# Mutating a minibinder against a sugar N-acetyltransferase

The target was UDP-4-amino-4,6-dideoxy-N-acetyl-beta-L-altrosamine N-acetyltransferase from Gracilibacillus.

Target sequence: MTDSFLRKMKETDLEQVLAWRNSEPIKRYMYTDKDITWQEHVNWYEKVSTDSDHDVFIYIQHGKPIGLVQFFDKQKQHQRCFWGFYIGELHVPKGSGTNMATLAINHIFDQRVRKICAEVIETNRTSLHFHQKLGFKVEGTLRQHIMKEDQYYNVWALGLLKEDWKGGSR

Starting minibinder, the first template: SAPPTDEERAEIARELEALGLRLSNAALERLLEYFRKRGLLTSSQHFRVWRRVRRAKGESPADADARDYRRQ

In silico complex, binder last:
């Protein structure tokens, strides 16, 4: 019996996901540094909910939604995709992020994916450390890759191969 | 001044869906937001009316900036 799981995002999650997305801890590390309007959020969900190559999952723990994981930019011929995620709730049990990530990685590696890619802005060192603990390797630095608040930032390019994943079987 | 019941919101949603077929998308957007902000529609009802009207008009999902939801 599991007290935690991933499920597909539903329309009843729209308010919660927008509240998380616009919260300062989450917004700080998004590619765009603006608040998202309700209509922009509706437009996004309409598009992704009909796109079979874009997964948006809600992480449920003890019956409560606490985080979000998505997979995107799927390249079927290369069995490769990107992911992004966050814990939206402020007060969660220790290890919630690792458990969410483990469930997500196990899921996607069962879906004819062999490599997960990630990008981490240089100022988000917590995320870099977290990815490395999961087994991701730094594959390069994308120099001056994004602009936020009129400054350019480097981005770490990270990858995890299915063959190197030891997640939930250890 | 009592908030609408779930049944009243559902009837409003059906009426807005029918009206929306005769509105521009910009007008529908403003109308749905007006009703949502006042509690006359739930957020889920706003989304369902928007989607249903656009589908009934034969329109593809609106463009969205994927970067708005990609975390670094």
């Amino acid at each position: 019996m599991t007290d935690s799981f991933l499920r597909k995002m539903k329309e009843t999650d729209l308010e919660q996901v927008l509240a998380w997305r616009n919260s300062e801890p989450i917004k700080r590390y998004m590619y765009t540094d603006k608040d998202i309007t309700w209509q922009e959020h509706v437009n996004w969900y309409e598009k992704v909910s009909t796109d079979s190559d874009h997964d948006v999952f809600i992480y449920i723990q003890h019956g409560k939604p606490i985080g979000l994981v998505q997979f995107f930019d799927k390249q079927k011929q290369h069995q490769r995709c990107f992911w992004g995620f966050y814990i939206g709730e402020l007060h969660v049990p220790k290890g919630s992020g690792t458990n969410m990530a483990t469930l997500a990685i196990n899921h996607i590696f069962d879906q004819r994916v062999r490599k997960i890619c990630a990008e981490v802005i240089e100022t988000n060192r917590t995320s870099l450390h977290f990815h490395q603990k999961l087994g991701f390797k730094v594959e390069g630095t994308l120099r001056q890759h994004i602009m936020k608040e009129d400054q350019y930032y480097n981005v770490w390019a990270l990858g995890l191969l299915k063959e190197d994943w030891k997640g939930g079987s250890r | 001044s009592a908030p609408p019941t779930d049944e009243e919101r559902a009837e409003i949603a059906r009426e807005l869906e029918a009206l929306g077929l005769r509105l521009s998308n910009a007008a529908l957007e403003r109308l749905l937001e007006y009703f949502r902000k006042r509690g006359l529609l739930t957020s889920s009802q706003h989304f369902r009316v928007w989607r249903r009207v656009r589908r009934a008009k034969g329109e593809s999902p609106a463009d969205a900036d994927a970067r708005d939801y990609r975390r670094q």

All structures and binding outcomes described here were predicted by a model, not measured.

Round 1. Phe47Ala removed a ring on the binder's third helix that had rested against target Glu11, Leu14, Val42 and Tyr45. Our model estimated that the mutation greatly diminished binding, and the template was kept. The variant could not be placed reliably on the target. A methyl group was probably too small to fill this largely hydrophobic patch between two target helices.

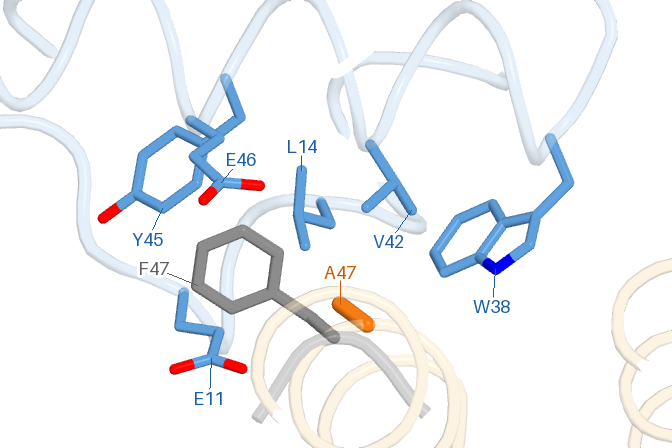
Phe47Ala, with the old side chain in gray, the new one in orange, and target Glu11, Leu14, Trp38, Val42, Tyr45 and Glu46 in blue. Dashes in these pictures mark polar contacts in a single prediction; the text follows the consensus of the predictions, so the two can differ.

Round 2. Gln72Asp changed the binder's last residue, which had paired its backbone with target Tyr29, hydrogen-bonded to Tyr31, and lain against Tyr31 and Ile121. Introducing it brought a decline in predicted binding, so it was dropped. No dependable bound structure emerged. A shorter, charged side chain may have suited these aromatic and aliphatic neighbors less well than a neutral amide.

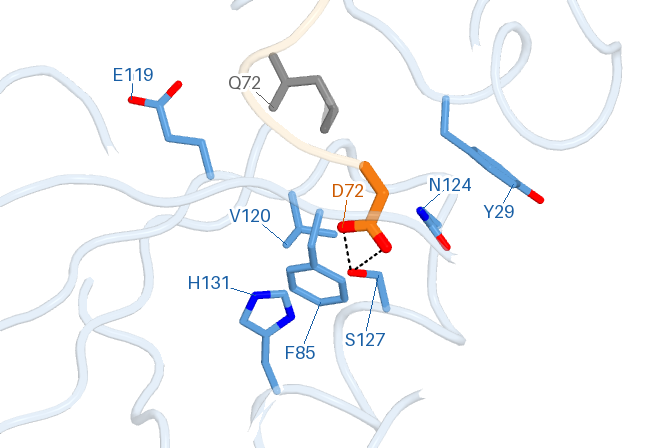
Gln72Asp, shown with target residues including Tyr29, Phe85, Glu119 and Asn124.

Round 3. Arg48Gln/Arg70Lys replaced two binder arginines. Arg48, on the third helix, had formed a salt bridge with target Glu11. Arg70, in the C-terminal tail, had formed one with target Asp73, touched Tyr31 and Phe72, and paired its backbone with Tyr31. With both mutations, modelled binding came out weaker than for the template, which stood. The new contacts were uncertain. Either the lost charge or the loss of the broad guanidinium group in the tail could have been responsible.

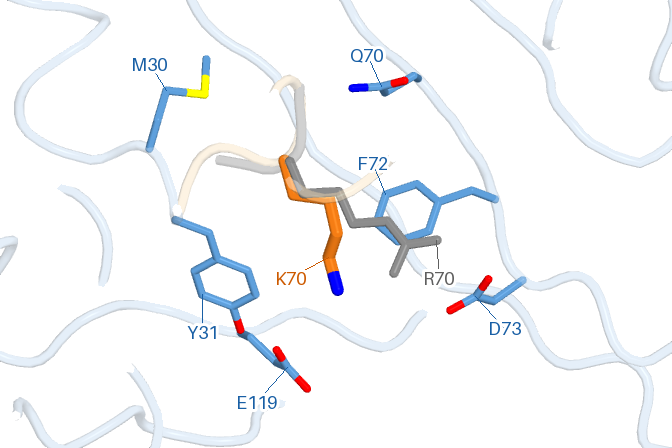
Arg70Lys, shown with target residues including Tyr31, Phe72 and Asp73.

Round 4. Arg55Lys/Asp68Leu altered the third helix and the tail. Arg55 had only grazed target Thr50. Asp68 had made a salt bridge with target Lys34, a hydrogen bond to Thr32, a backbone hydrogen bond to Arg21 and a contact with Ile36. Once the pair was introduced, the predicted interaction weakened, and the template stayed. The binder's position was unresolved, and this round alone could not apportion the loss.

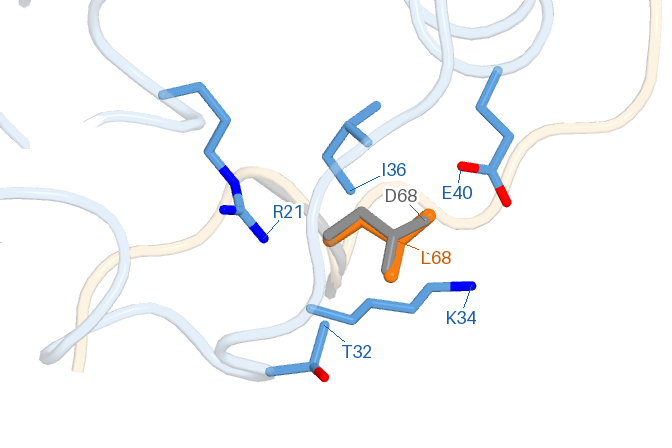
Asp68Leu, one mutation of the pair, beside target Arg21, Thr32, Lys34 and Ile36.

Round 5. Asp68Leu was logged alone, removing the carboxylate that had engaged target Thr32 and Lys34. Predicted affinity for the target worsened, and the mutation was discarded. Again there was no trustworthy complex to inspect. This change was enough to cause a loss, plausibly because a leucine side chain can neither accept a hydrogen bond nor pair with a positive charge.

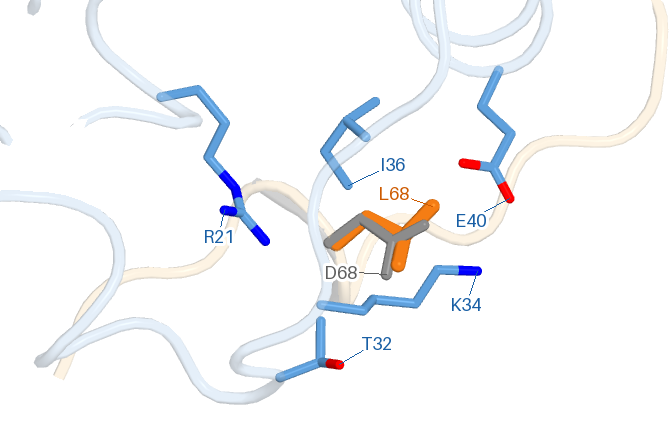
Asp68Leu alone, beside target Arg21, Thr32, Lys34, Ile36 and Glu40.

Round 6. Arg55Lys, the other half of the pair, changed the residue that had brushed target Thr50. Our model estimated that it left binding about the same, and the template was retained. Lys55 made no persistent contact with the target. Exchanging one positive side chain for another at the rim apparently mattered little, which pointed to Asp68Leu as the cause of the loss in round 4.

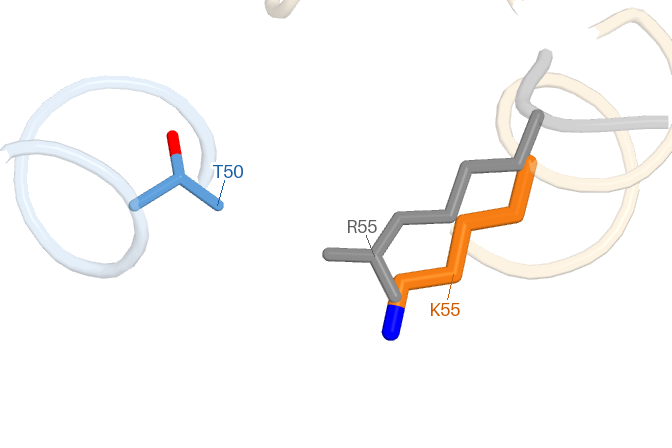
Arg55Lys, shown with target Thr50.

Round 7. Arg36Ser shortened a residue on the binder's second helix that had lain against target Trp38. Introducing it produced a steep decline in computed binding, and it was not kept. The model found no convincing bound arrangement. Arginine can cover an indole ring with its long chain and flat, charged tip, and serine presumably could not reach.

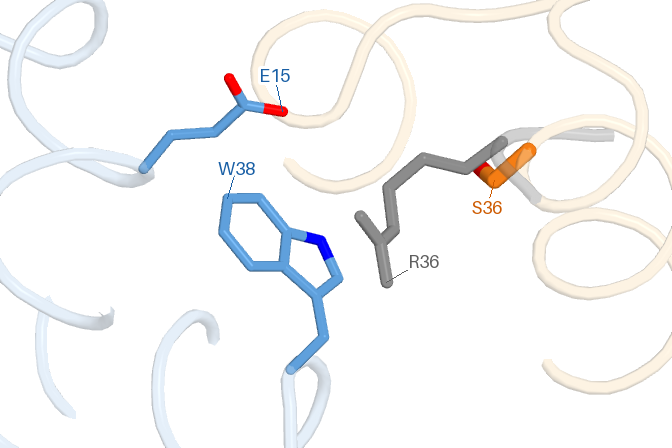
Arg36Ser, overlaid on the template's pose, with target Glu15 and Trp38.

Round 8. Trp50Ser took a bulky ring from the third helix, where it had touched target Val42. With serine there, predicted binding came out far weaker than for the template, which remained in place. The variant's contacts could not be established. Losing a broad nonpolar surface one helical turn from binder Phe47 probably left the target helix poorly covered.

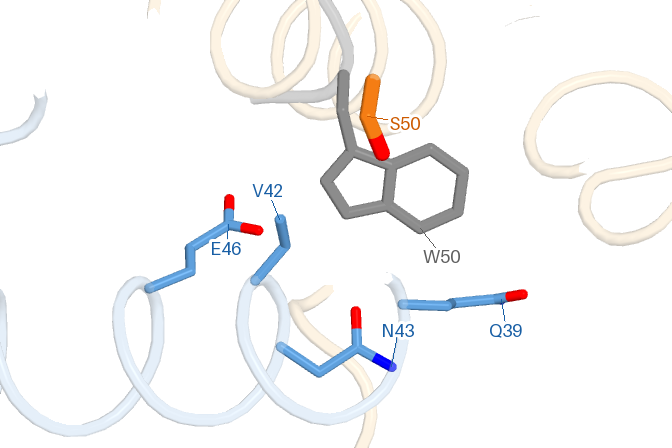
Trp50Ser, shown with target Gln39, Val42, Asn43 and Glu46.

Round 9. Phe47Ala/Asp65Arg again removed the ring facing target Glu11, Leu14, Val42 and Tyr45, and reversed the charge of a tail residue that had scarcely reached target Thr32. Once both were introduced, the modelled interaction weakened sharply, and neither was adopted. No reliable placement was found. Phe47Ala had done similar harm alone, so Asp65Arg offered no evident rescue, and its own effect remained unknown.

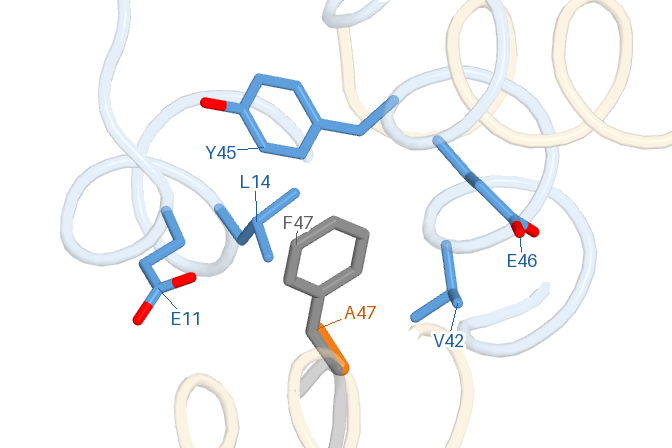
Phe47Ala, overlaid on the template's pose, with target Glu11, Leu14, Val42 and Tyr45.

Round 10. Glu29Lys was logged next, reversing the charge of a second-helix residue that had leaned on target Gln39. Expected affinity worsened, and the template was unchanged. The bound geometry was uncertain. Lysine cannot accept a hydrogen bond from a glutamine amide as glutamate can, which may have made it a poorer neighbor.

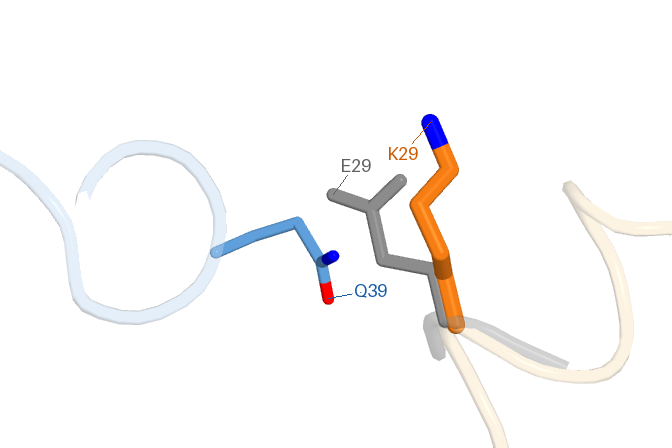
Glu29Lys, shown with target Gln39.

Round 11. Ser44His enlarged a third-helix residue that had made only glancing contact with target Glu11. Our model estimated that it boosted binding, and the variant became the template. His44 settled against Glu11. The larger polar ring probably added contact surface while remaining compatible with the nearby carboxylate.

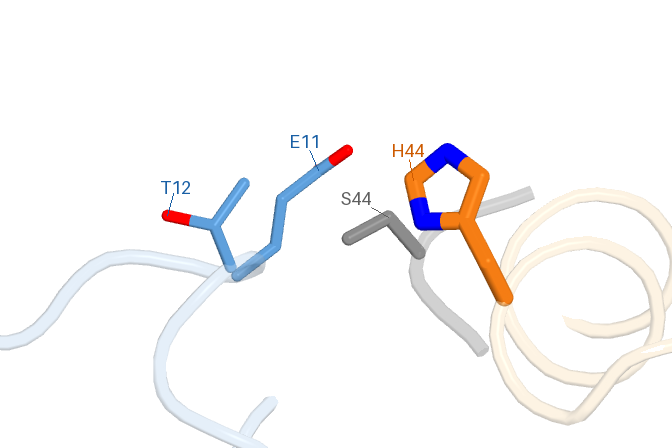
Ser44His, shown with target Glu11 and Thr12.

Round 12. His46Tyr changed a third-helix residue that had rested on target Trp38 and hydrogen-bonded to both Trp38 and Gln39. Introducing it gave an improvement in predicted binding, and it joined Ser44His in the template. Tyr46 gave up the bond to Trp38, kept one to Gln39 and packed against both. Elsewhere, binder Glu29 gained a hydrogen bond to target Gln39, the backbone of binder Ala62 gained one to target Asn43, and binder Arg71 reached target Ile26. The larger ring seemingly fitted well enough to outweigh the lost bond.

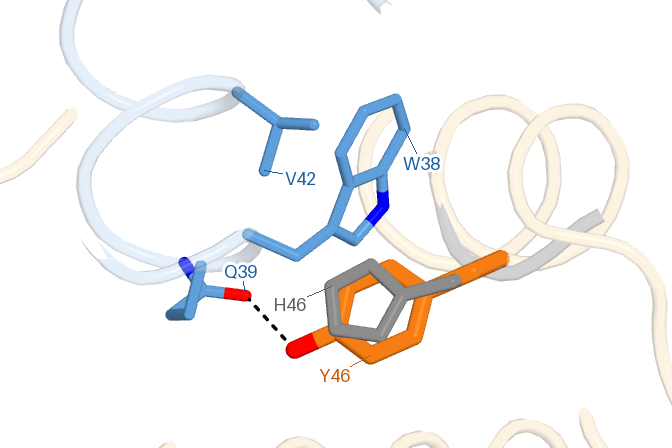
His46Tyr, shown with target Trp38, Gln39 and Val42.

Round 13. Ala62Pro/Arg71Leu changed two tail residues. Ala62 had made a backbone hydrogen bond to target Asn43. Arg71 had bonded to the backbone of target Pro25 and lain among Ile26, Tyr29, Met30 and Tyr86. With the pair, computed binding came out stronger than for the template, and both were carried forward. Pro62 traded the hydrogen bond for packing against target Asn43 and Glu46, while Leu71 nestled among target Tyr29, Met30, Phe85 and Tyr86. Binder Tyr69 also gained contact with target Arg21. The binder lost its Glu29 hydrogen bond to target Gln39, its Pro61 contact with target Lys47 and its Asp68 salt bridge with target Lys34. Proline may have stiffened the tail, and leucine may have better matched a nonpolar pocket, but neither was tested alone.

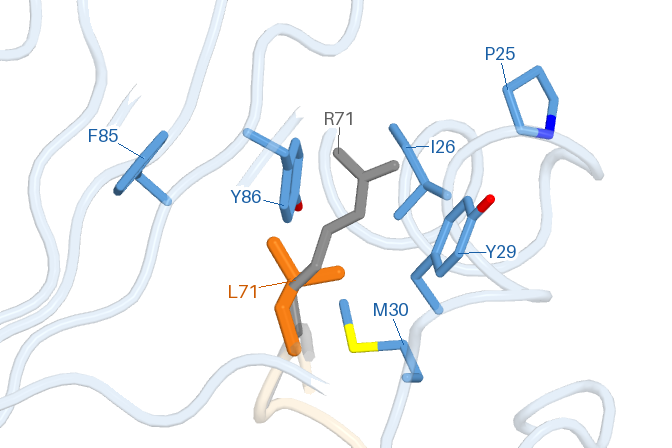
Arg71Leu, shown with target Pro25, Ile26, Tyr29, Met30, Phe85 and Tyr86.

Round 14. Glu29Asp kept the charge but shortened the side chain lying against target Gln39. Once it was introduced, the predicted interaction weakened, and the template kept glutamate. Asp29 still touched Gln39 and even hydrogen-bonded to it, but binder Tyr46 lost its bond and packing there, and binder Trp50 lost its Gln39 contact too. The shorter acid may have drawn the glutamine away from more valuable partners.

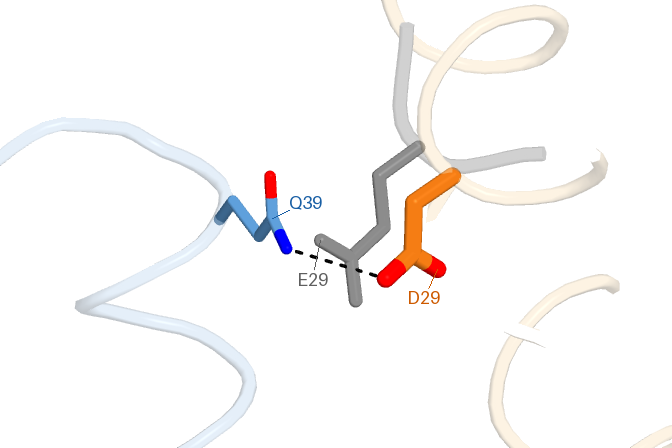
Glu29Asp, shown with target Gln39.

Round 15. Glu33Leu was logged at a second-helix position that had no lasting contact with the target. Predicted affinity worsened greatly, and the mutation was rejected. The variant had no well-defined bound position, and the interface contacts did not explain the loss.

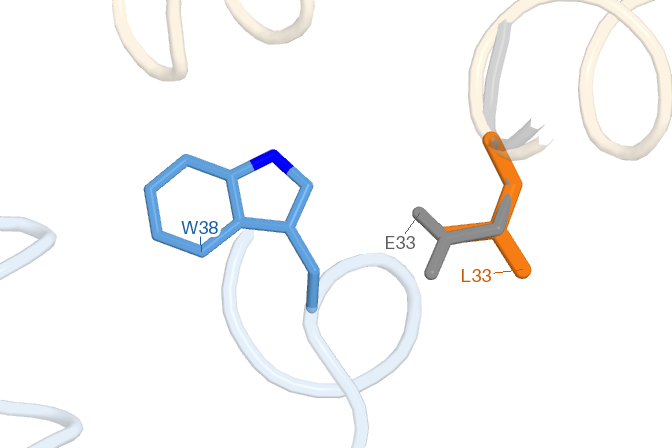
Glu33Leu, overlaid on the template's pose, with target Trp38.

The best design was the template from round 13, carrying Ser44His/His46Tyr/Ala62Pro/Arg71Leu. It was predicted to bind far better than the starting design, and its interface was modelled with confidence.

Final sequence: SAPPTDEERAEIARELEALGLRLSNAALERLLEYFRKRGLLTSHQYFRVWRRVRRAKGESPPDADARDYRLQ

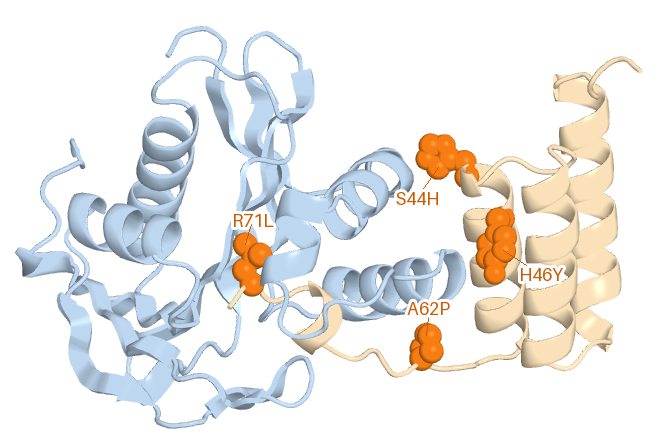
The final complex, with the target in pale blue, the binder in pale orange, and the side chains that differ from the start as orange spheres.

The predictions favored a binder that held this target in two regions. Against the target helices, they favored large aromatic side chains: binder Phe47 over target Leu14, Val42 and Tyr45, binder Trp50 over target Val42, and binder Tyr46 against target Trp38 and Gln39. Around these, the preferred binder residues were a long Arg36 on target Trp38, His44 beside target Glu11, and glutamate rather than lysine or aspartate at position 29. Binder Arg48 and Arg51 formed salt bridges with target Glu11, although their individual worth was not established.

Along the binder's tail, the predictions favored aspartate over leucine at position 68, near target Thr32, and glutamine over aspartate at position 72. They also favored rigid Pro62 and nonpolar Leu71, taken as a pair. Binder Tyr69 was well embedded but never varied, and Arg70 kept its salt bridge with target Asp73. The modelled results argued against shrinking Phe47, Trp50 or Arg36, replacing Arg48 and Arg70 together, or gaining a hydrogen bond at the expense of neighboring packing. They also warned against assuming that a binder residue without steady target contact, such as Glu33, was free to change.